A minibinder against a cyanobacterial DUF5615 protein

The binder covers a mixed surface of helix, strand and loop on a DUF5615 domain-containing protein from Cyanophyceae. Aromatic side chains lie here among glutamines, acidic residues and backbone groups available for hydrogen bonding.

Target sequence: MLLDEDSQAKYLVNLLQATGHDVVTANAVDLMNRPDSVVLDFARRNERVLLTRNCNDFQELHHSNPVHSGILAVYQGSDASKNMNYQEIVKAIVNLEATEYALKNQFVILNQWNY

Starting binder: NKIVKKIIKVAKKIEKSKNKRKKKKLFKKLLKLLKKLYKKLKKSKKKKLKPFIRALKNHIKQLKKFRNKEFSKEIKIRIENVKDFIKHFDKKVA

The binder's third helix lies against Ala98, Thr99, Gln112, Trp113 and Tyr115 of the target. Its fourth helix runs from target Asn56 and Tyr75, across Ile109, to the loop bearing Glu100 and Tyr101. All structures and binding outcomes here are computed predictions, not measurements. Each mutant of the binder is compared with the reference, the best design so far, initially the starting sequence.

In this model, changing alanine 55 to glutamate and histidine 88 to phenylalanine appears to leave the binder far worse at binding. Ala55 normally rests against target Trp113 and Tyr115, and His88 against target Tyr101 and Ala102. The mutant cannot be placed reliably. A charge among aromatic rings is a plausible liability, though either mutation could be responsible.

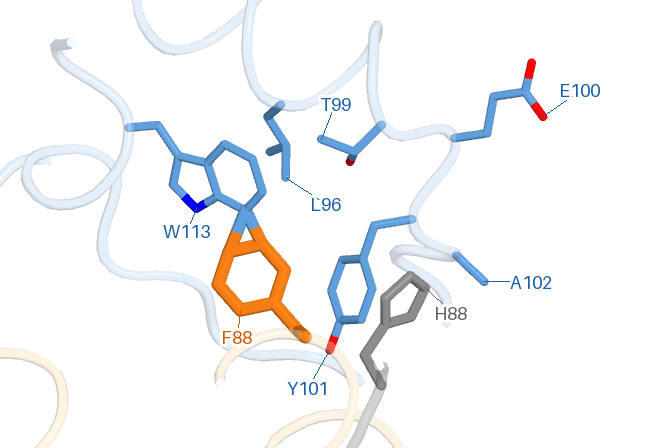
Histidine 88 to phenylalanine near target Tyr101 and Ala102, with the old side chain gray, the new orange and target residues blue. Only one of the repeated predictions is pictured each time, with dashes for its possible hydrogen bonds; some don't hold up in repeat predictions, and the text doesn't count them.

Should the binder carry glutamate 80 to glutamine and histidine 88 to lysine, its predicted affinity falls sharply. No dependable complex emerges. Glutamine may be a poorer hydrogen-bond partner than Glu80 for target Gln59 and His63, while lysine offers no ring to set against target Tyr101.

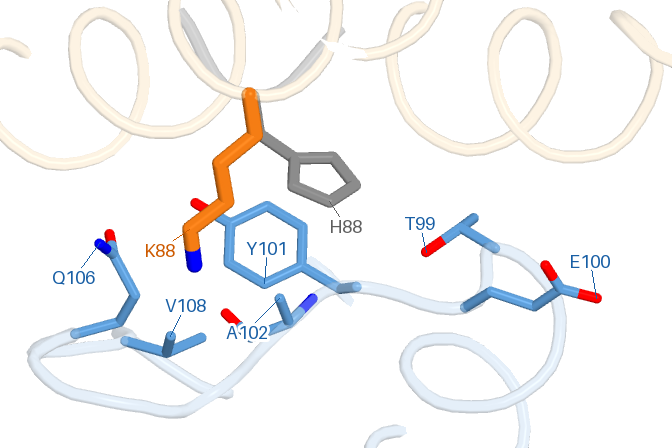
Histidine 88 to lysine, overlaid on the earlier pose, near target Glu100 and Tyr101.

The bottom line on proline 51 to tyrosine with asparagine 81 to leucine is much poorer predicted binding. The binder's position becomes uncertain. Tyrosine may be too bulky where proline meets target Ala98 and Thr99, and leucine's side chain cannot reproduce the hydrogen bond from Asn81 to the backbone of target Phe107.

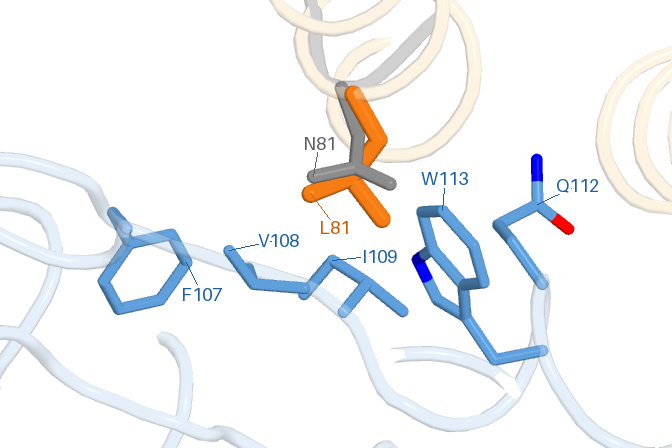
Asparagine 81 to leucine, overlaid on the earlier pose, near target Phe107 and Ile109.

The likely effect of phenylalanine 52 to leucine is that modelled binding stays about the same. Leucine settles against target Thr99, which phenylalanine only grazes, but the closer contact brings no evident benefit, and the reference keeps Phe52.

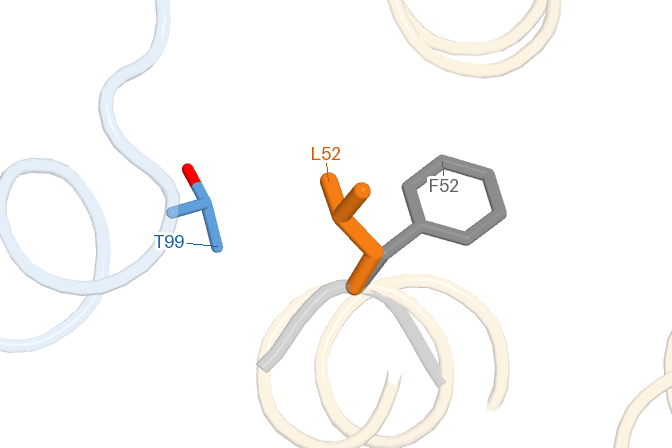
Phenylalanine 52 to leucine beside target Thr99.

In this model, alanine 55 to phenylalanine with glutamate 74 to valine makes a far poorer binder. No reliable arrangement is found. The new ring may crowd target Trp113 and Tyr115, and short, branched valine may fit target Tyr75 less well than glutamate does.

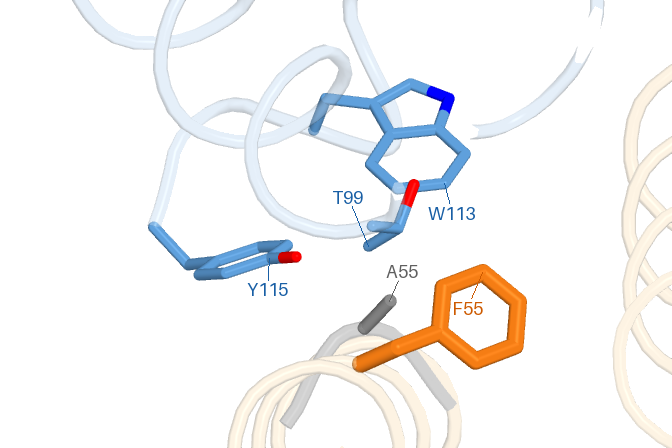
Alanine 55 to phenylalanine beside target Trp113 and Tyr115.

Should the binder carry alanine 55 to serine alone, its expected affinity drops steeply. One added hydroxyl is enough to leave the docking uncertain. Target Trp113 and Tyr115 seem to favor a small nonpolar group, perhaps because a hydroxyl there sheds water without finding a new partner.

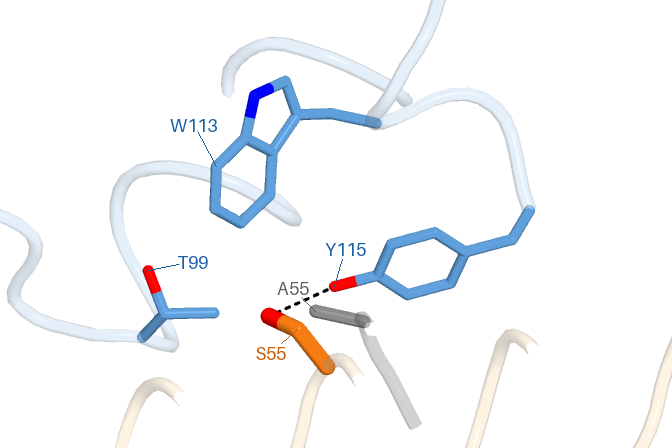
Alanine 55 to serine near target Thr99, Trp113 and Tyr115.

For proline 51 to asparagine with lysine 73 to arginine, the prediction is improved binding. Asn51 keeps proline's contacts with target Ala98 and Thr99 and adds a hydrogen bond to the Ala98 backbone. Where lysine simply lies against target Asn56, arginine hydrogen bonds to that residue's backbone and to target Gln59, and forms a salt bridge with target Glu60. Its broad guanidinium group suits such a polar cluster. Either mutation may supply the gain, and both enter the reference.

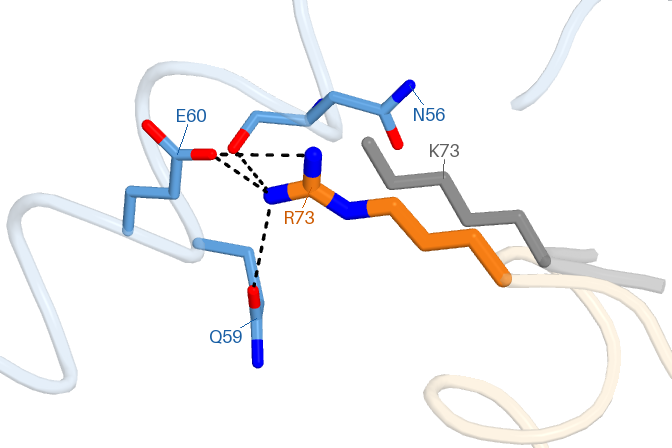
Lysine 73 to arginine among target Asn56, Gln59 and Glu60.

The expected effect of arginine 54 to tyrosine with arginine 78 to histidine is much weaker binding. Position 54 still meets target Tyr115. His78 touches target Tyr75, Ile109 and Gln112 but lacks arginine's hydrogen bond to Gln112, a loss that may outweigh a new bond from binder Arg73 to target Asn56.

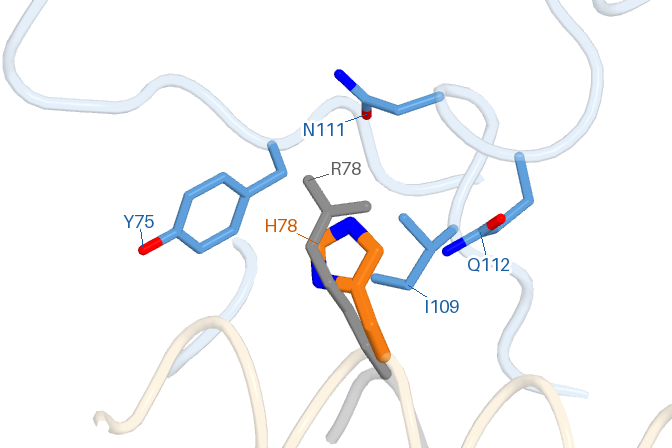
Arginine 78 to histidine near target Tyr75, Ile109 and Gln112.

In this model, glutamate 74 to isoleucine appears to leave binding far worse. Both side chains lie against target Tyr75, so the contacts do not explain the loss. Glutamate's charge or flexibility may matter.

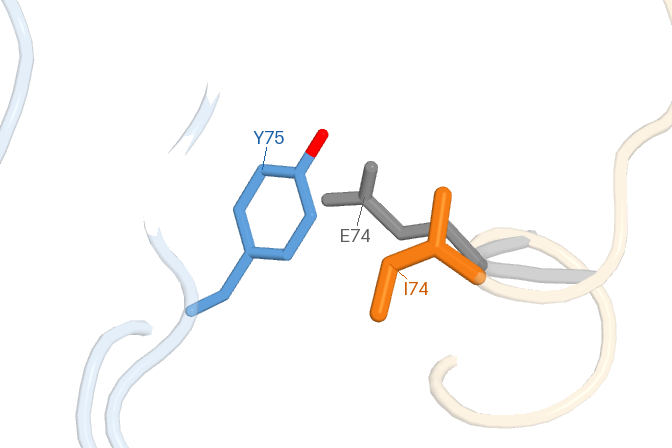
Glutamate 74 to isoleucine beside target Tyr75.

Should the binder carry arginine 54 to proline and isoleucine 77 to methionine, its predicted affinity rises. Proline retains the contact with target Tyr115. Methionine keeps target Gln59 and Ile109 as neighbors and exchanges Tyr75 for Phe107, its flexible chain perhaps fitting the strand better. Binder Asn81 and His88 also gain hydrogen bonds to the target backbone, at Ile109 and Thr99 respectively. Both mutations are carried forward, their separate contributions unknown.

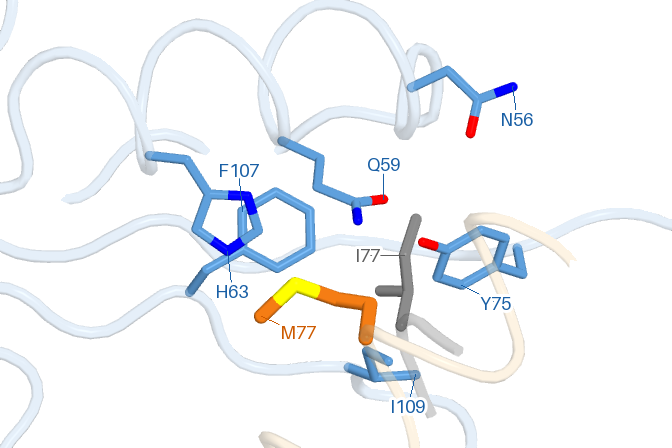
Isoleucine 77 to methionine among target Gln59, Tyr75, Phe107 and Ile109.

The bottom line on asparagine 51 to leucine with alanine 55 to phenylalanine is far poorer computed binding. The mutant has no convincing placement. Leucine removes the amide that can bond to the backbone of target Ala98, and phenylalanine again may overfill the space beside target Trp113 and Tyr115.

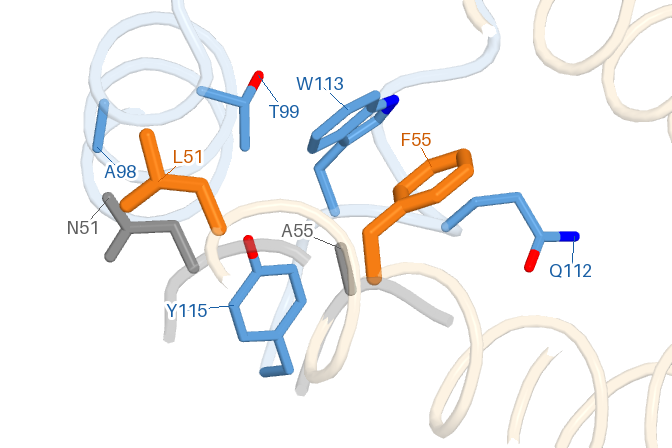
Asparagine 51 to leucine and alanine 55 to phenylalanine near target Ala98, Trp113 and Tyr115.

The likely effect of asparagine 51 to leucine with arginine 78 to glutamine is weaker modelled binding. Gln78 preserves a hydrogen bond to target Gln112, though it leaves Ile109. Leu51 loses the bond to target Ala98 and only brushes the surface. Binder Asn81 also loses its bond to target Phe107, so the cost may be spread over several sites.

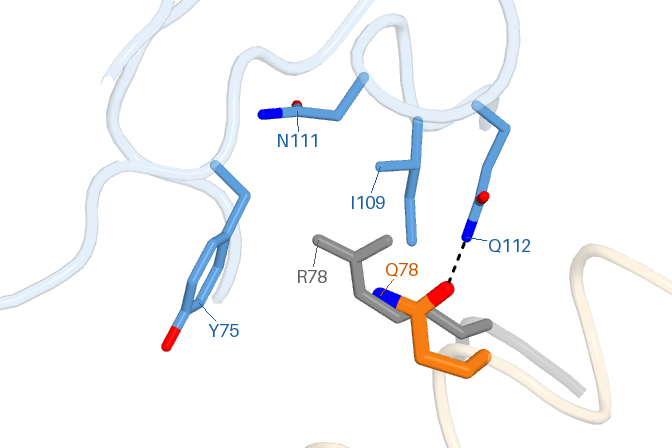
Arginine 78 to glutamine near target Ile109 and Gln112.

In this model, proline 54 to isoleucine with asparagine 58 to valine greatly impairs binding. Both positions still touch target Tyr115, but the hydrogen bond from Asn58 to the backbone of target Gln112 disappears. Binder Asn51 and Phe52 also lose packing against target Ala98 and Thr99, suggesting that the third helix sits less snugly.

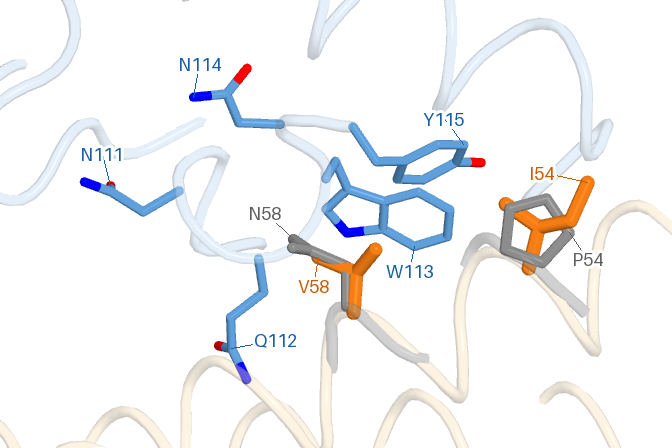
Proline 54 to isoleucine and asparagine 58 to valine near target Gln112 and Tyr115.

Should the binder carry phenylalanine 66 to alanine and aspartate 84 to glycine, its expected affinity falls. Position 66 has no lasting target contact in either form, and position 84 keeps its backbone hydrogen bond to target Tyr101. The cost may be indirect: glycine tends to loosen helices, and neighboring binder Phe85 loses contact with that tyrosine.

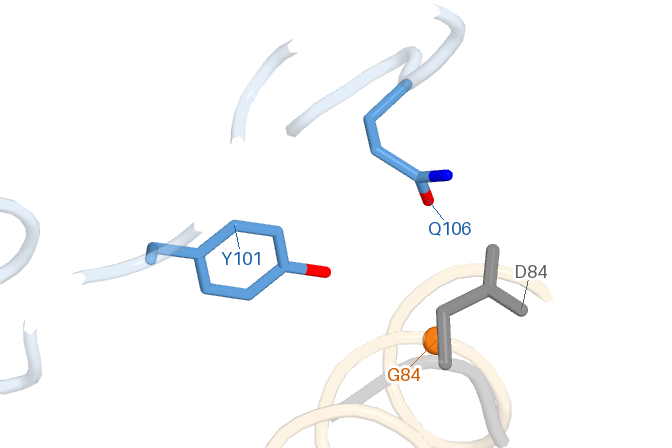
Aspartate 84 to glycine near target Tyr101 and Gln106.

For asparagine 58 to alanine with arginine 78 to methionine, the prediction is much poorer binding. No trustworthy complex results. Both original residues hydrogen bond to target Gln112, and their nonpolar replacements probably deprive each helix of an anchor.

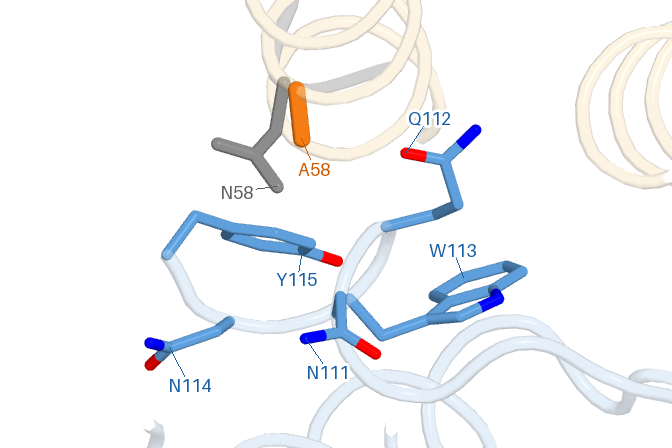
Asparagine 58 to alanine, overlaid on the earlier pose, near target Gln112 and Tyr115.

The expected effect of glutamine 62 to histidine with asparagine 81 to phenylalanine is far weaker binding. His62 stays against target Gln112 and gains a bond to the Asn111 backbone. Phe81 touches target Ile109 and Gln112 but forfeits the backbone bonds to Phe107 and Ile109. Its bulk may displace the fourth helix, since binder Arg73 and Glu74 both lose packing contacts.

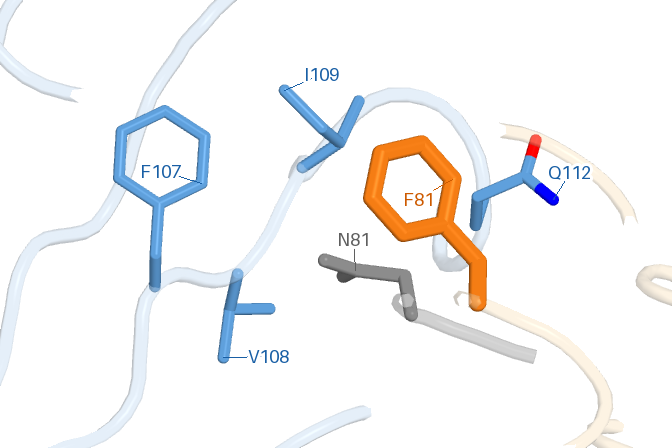
Asparagine 81 to phenylalanine near target Phe107, Ile109 and Gln112.

In this model, asparagine 81 to serine appears to improve binding. Serine also gives up those backbone bonds, and only skims target Ile109 and Gln112. Although some packing is lost elsewhere, binder Met77 reaches target Cys55, and binder Glu80 and His88 gain hydrogen bonds to target Gln59 and Thr99 respectively. A smaller residue may let the whole helix settle more favorably. Ser81 joins the reference.

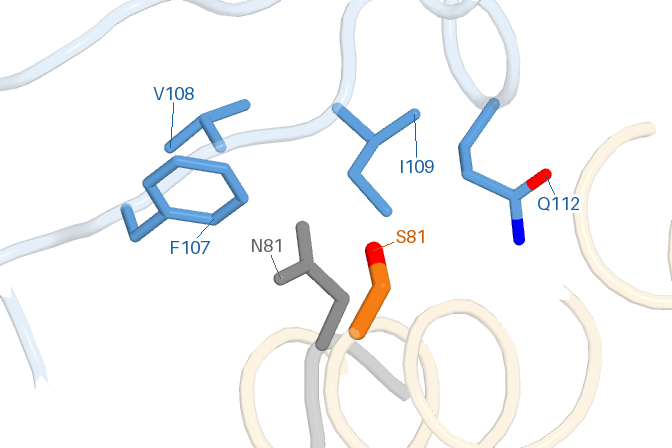
Asparagine 81 to serine near target Phe107, Ile109 and Gln112.

Should the binder carry glutamate 74 to isoleucine and arginine 78 to alanine, its predicted affinity falls markedly. Ile74 still meets target Tyr75, but is already unfavorable alone in an earlier reference. Alanine cannot supply arginine's hydrogen bond to target Gln112, and binder His88 loses a bond to target Thr99, possibly compounding the damage.

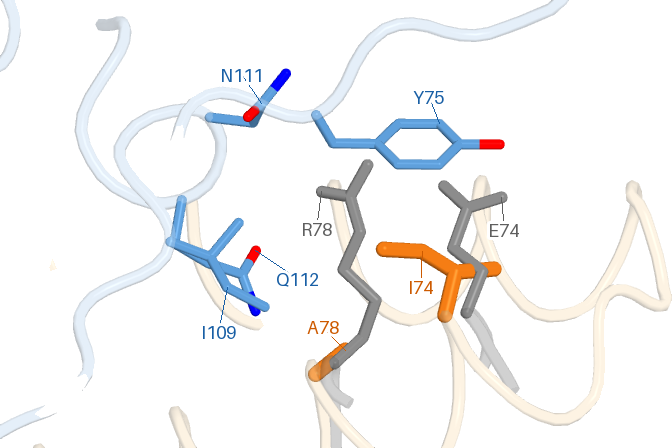
Glutamate 74 to isoleucine and arginine 78 to alanine near target Tyr75 and Gln112.

The bottom line on asparagine 51 to lysine with glutamine 62 to phenylalanine is poorer predicted binding. Lys51 trades the backbone bond at target Ala98 for contact with Thr99 and a salt bridge to Glu100. Phe62 touches target Asn111 as well as Gln112. The added contacts may not repay the lost bond, although the two mutations cannot be judged separately.

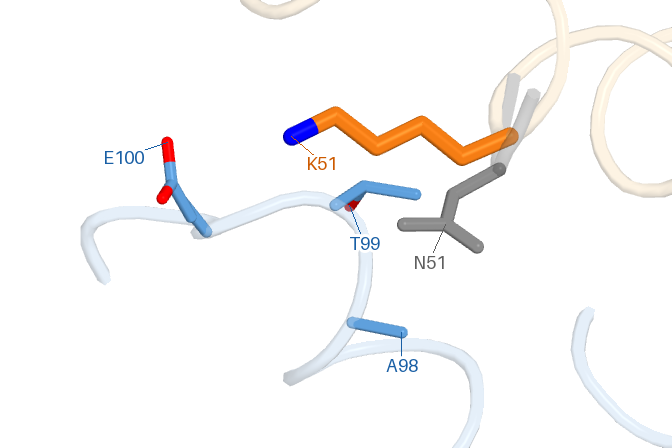
Asparagine 51 to lysine near target Ala98, Thr99 and Glu100.

The best design overall carries Asn51, Pro54, Arg73, Met77 and Ser81. It is predicted to bind far better than the starting binder, with a confidently modelled interface.

Final binder: NKIVKKIIKVAKKIEKSKNKRKKKKLFKKLLKLLKKLYKKLKKSKKKKLKNFIPALKNHIKQLKKFRNKEFSREIKMRIESVKDFIKHFDKKVA

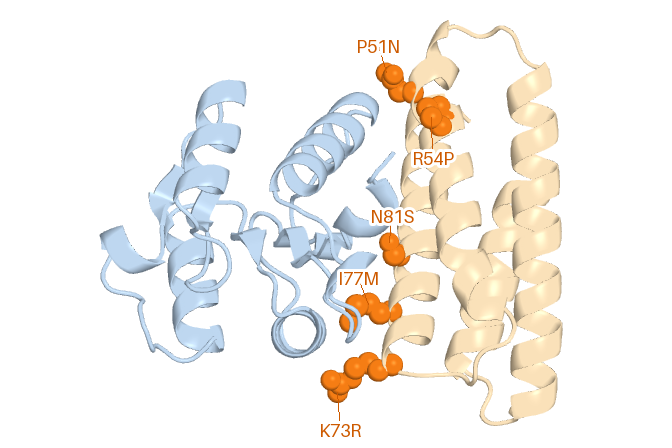
The final complex, with the target pale blue, the binder pale orange and side chains that differ from the start as orange spheres.

On the binder's third helix, the predictions favor small, nonpolar Ala55 against target Trp113 and Tyr115, flanked by Asn51 and Asn58, whose amides can bond to the target backbone at Ala98 and Gln112. Proline is accommodated at 54. On the fourth helix they favor Arg73 opposite target Glu60, Glu74 beside target Tyr75, and flexible Met77 against target Cys55, Gln59 and Ile109. Binder Arg78, Glu80 and His88 supply hydrogen bonds, while at 81 a small serine is preferred even to an asparagine that bonds directly to the target.

The clearest substitutions to avoid, each tested alone, are serine at 55 and isoleucine at 74. Paired mutations also argue, less decisively, against bulk or charge at 55, large hydrophobic residues at 81, glycine at 84, and removal of the hydrogen bonds to target Ala98 and Gln112.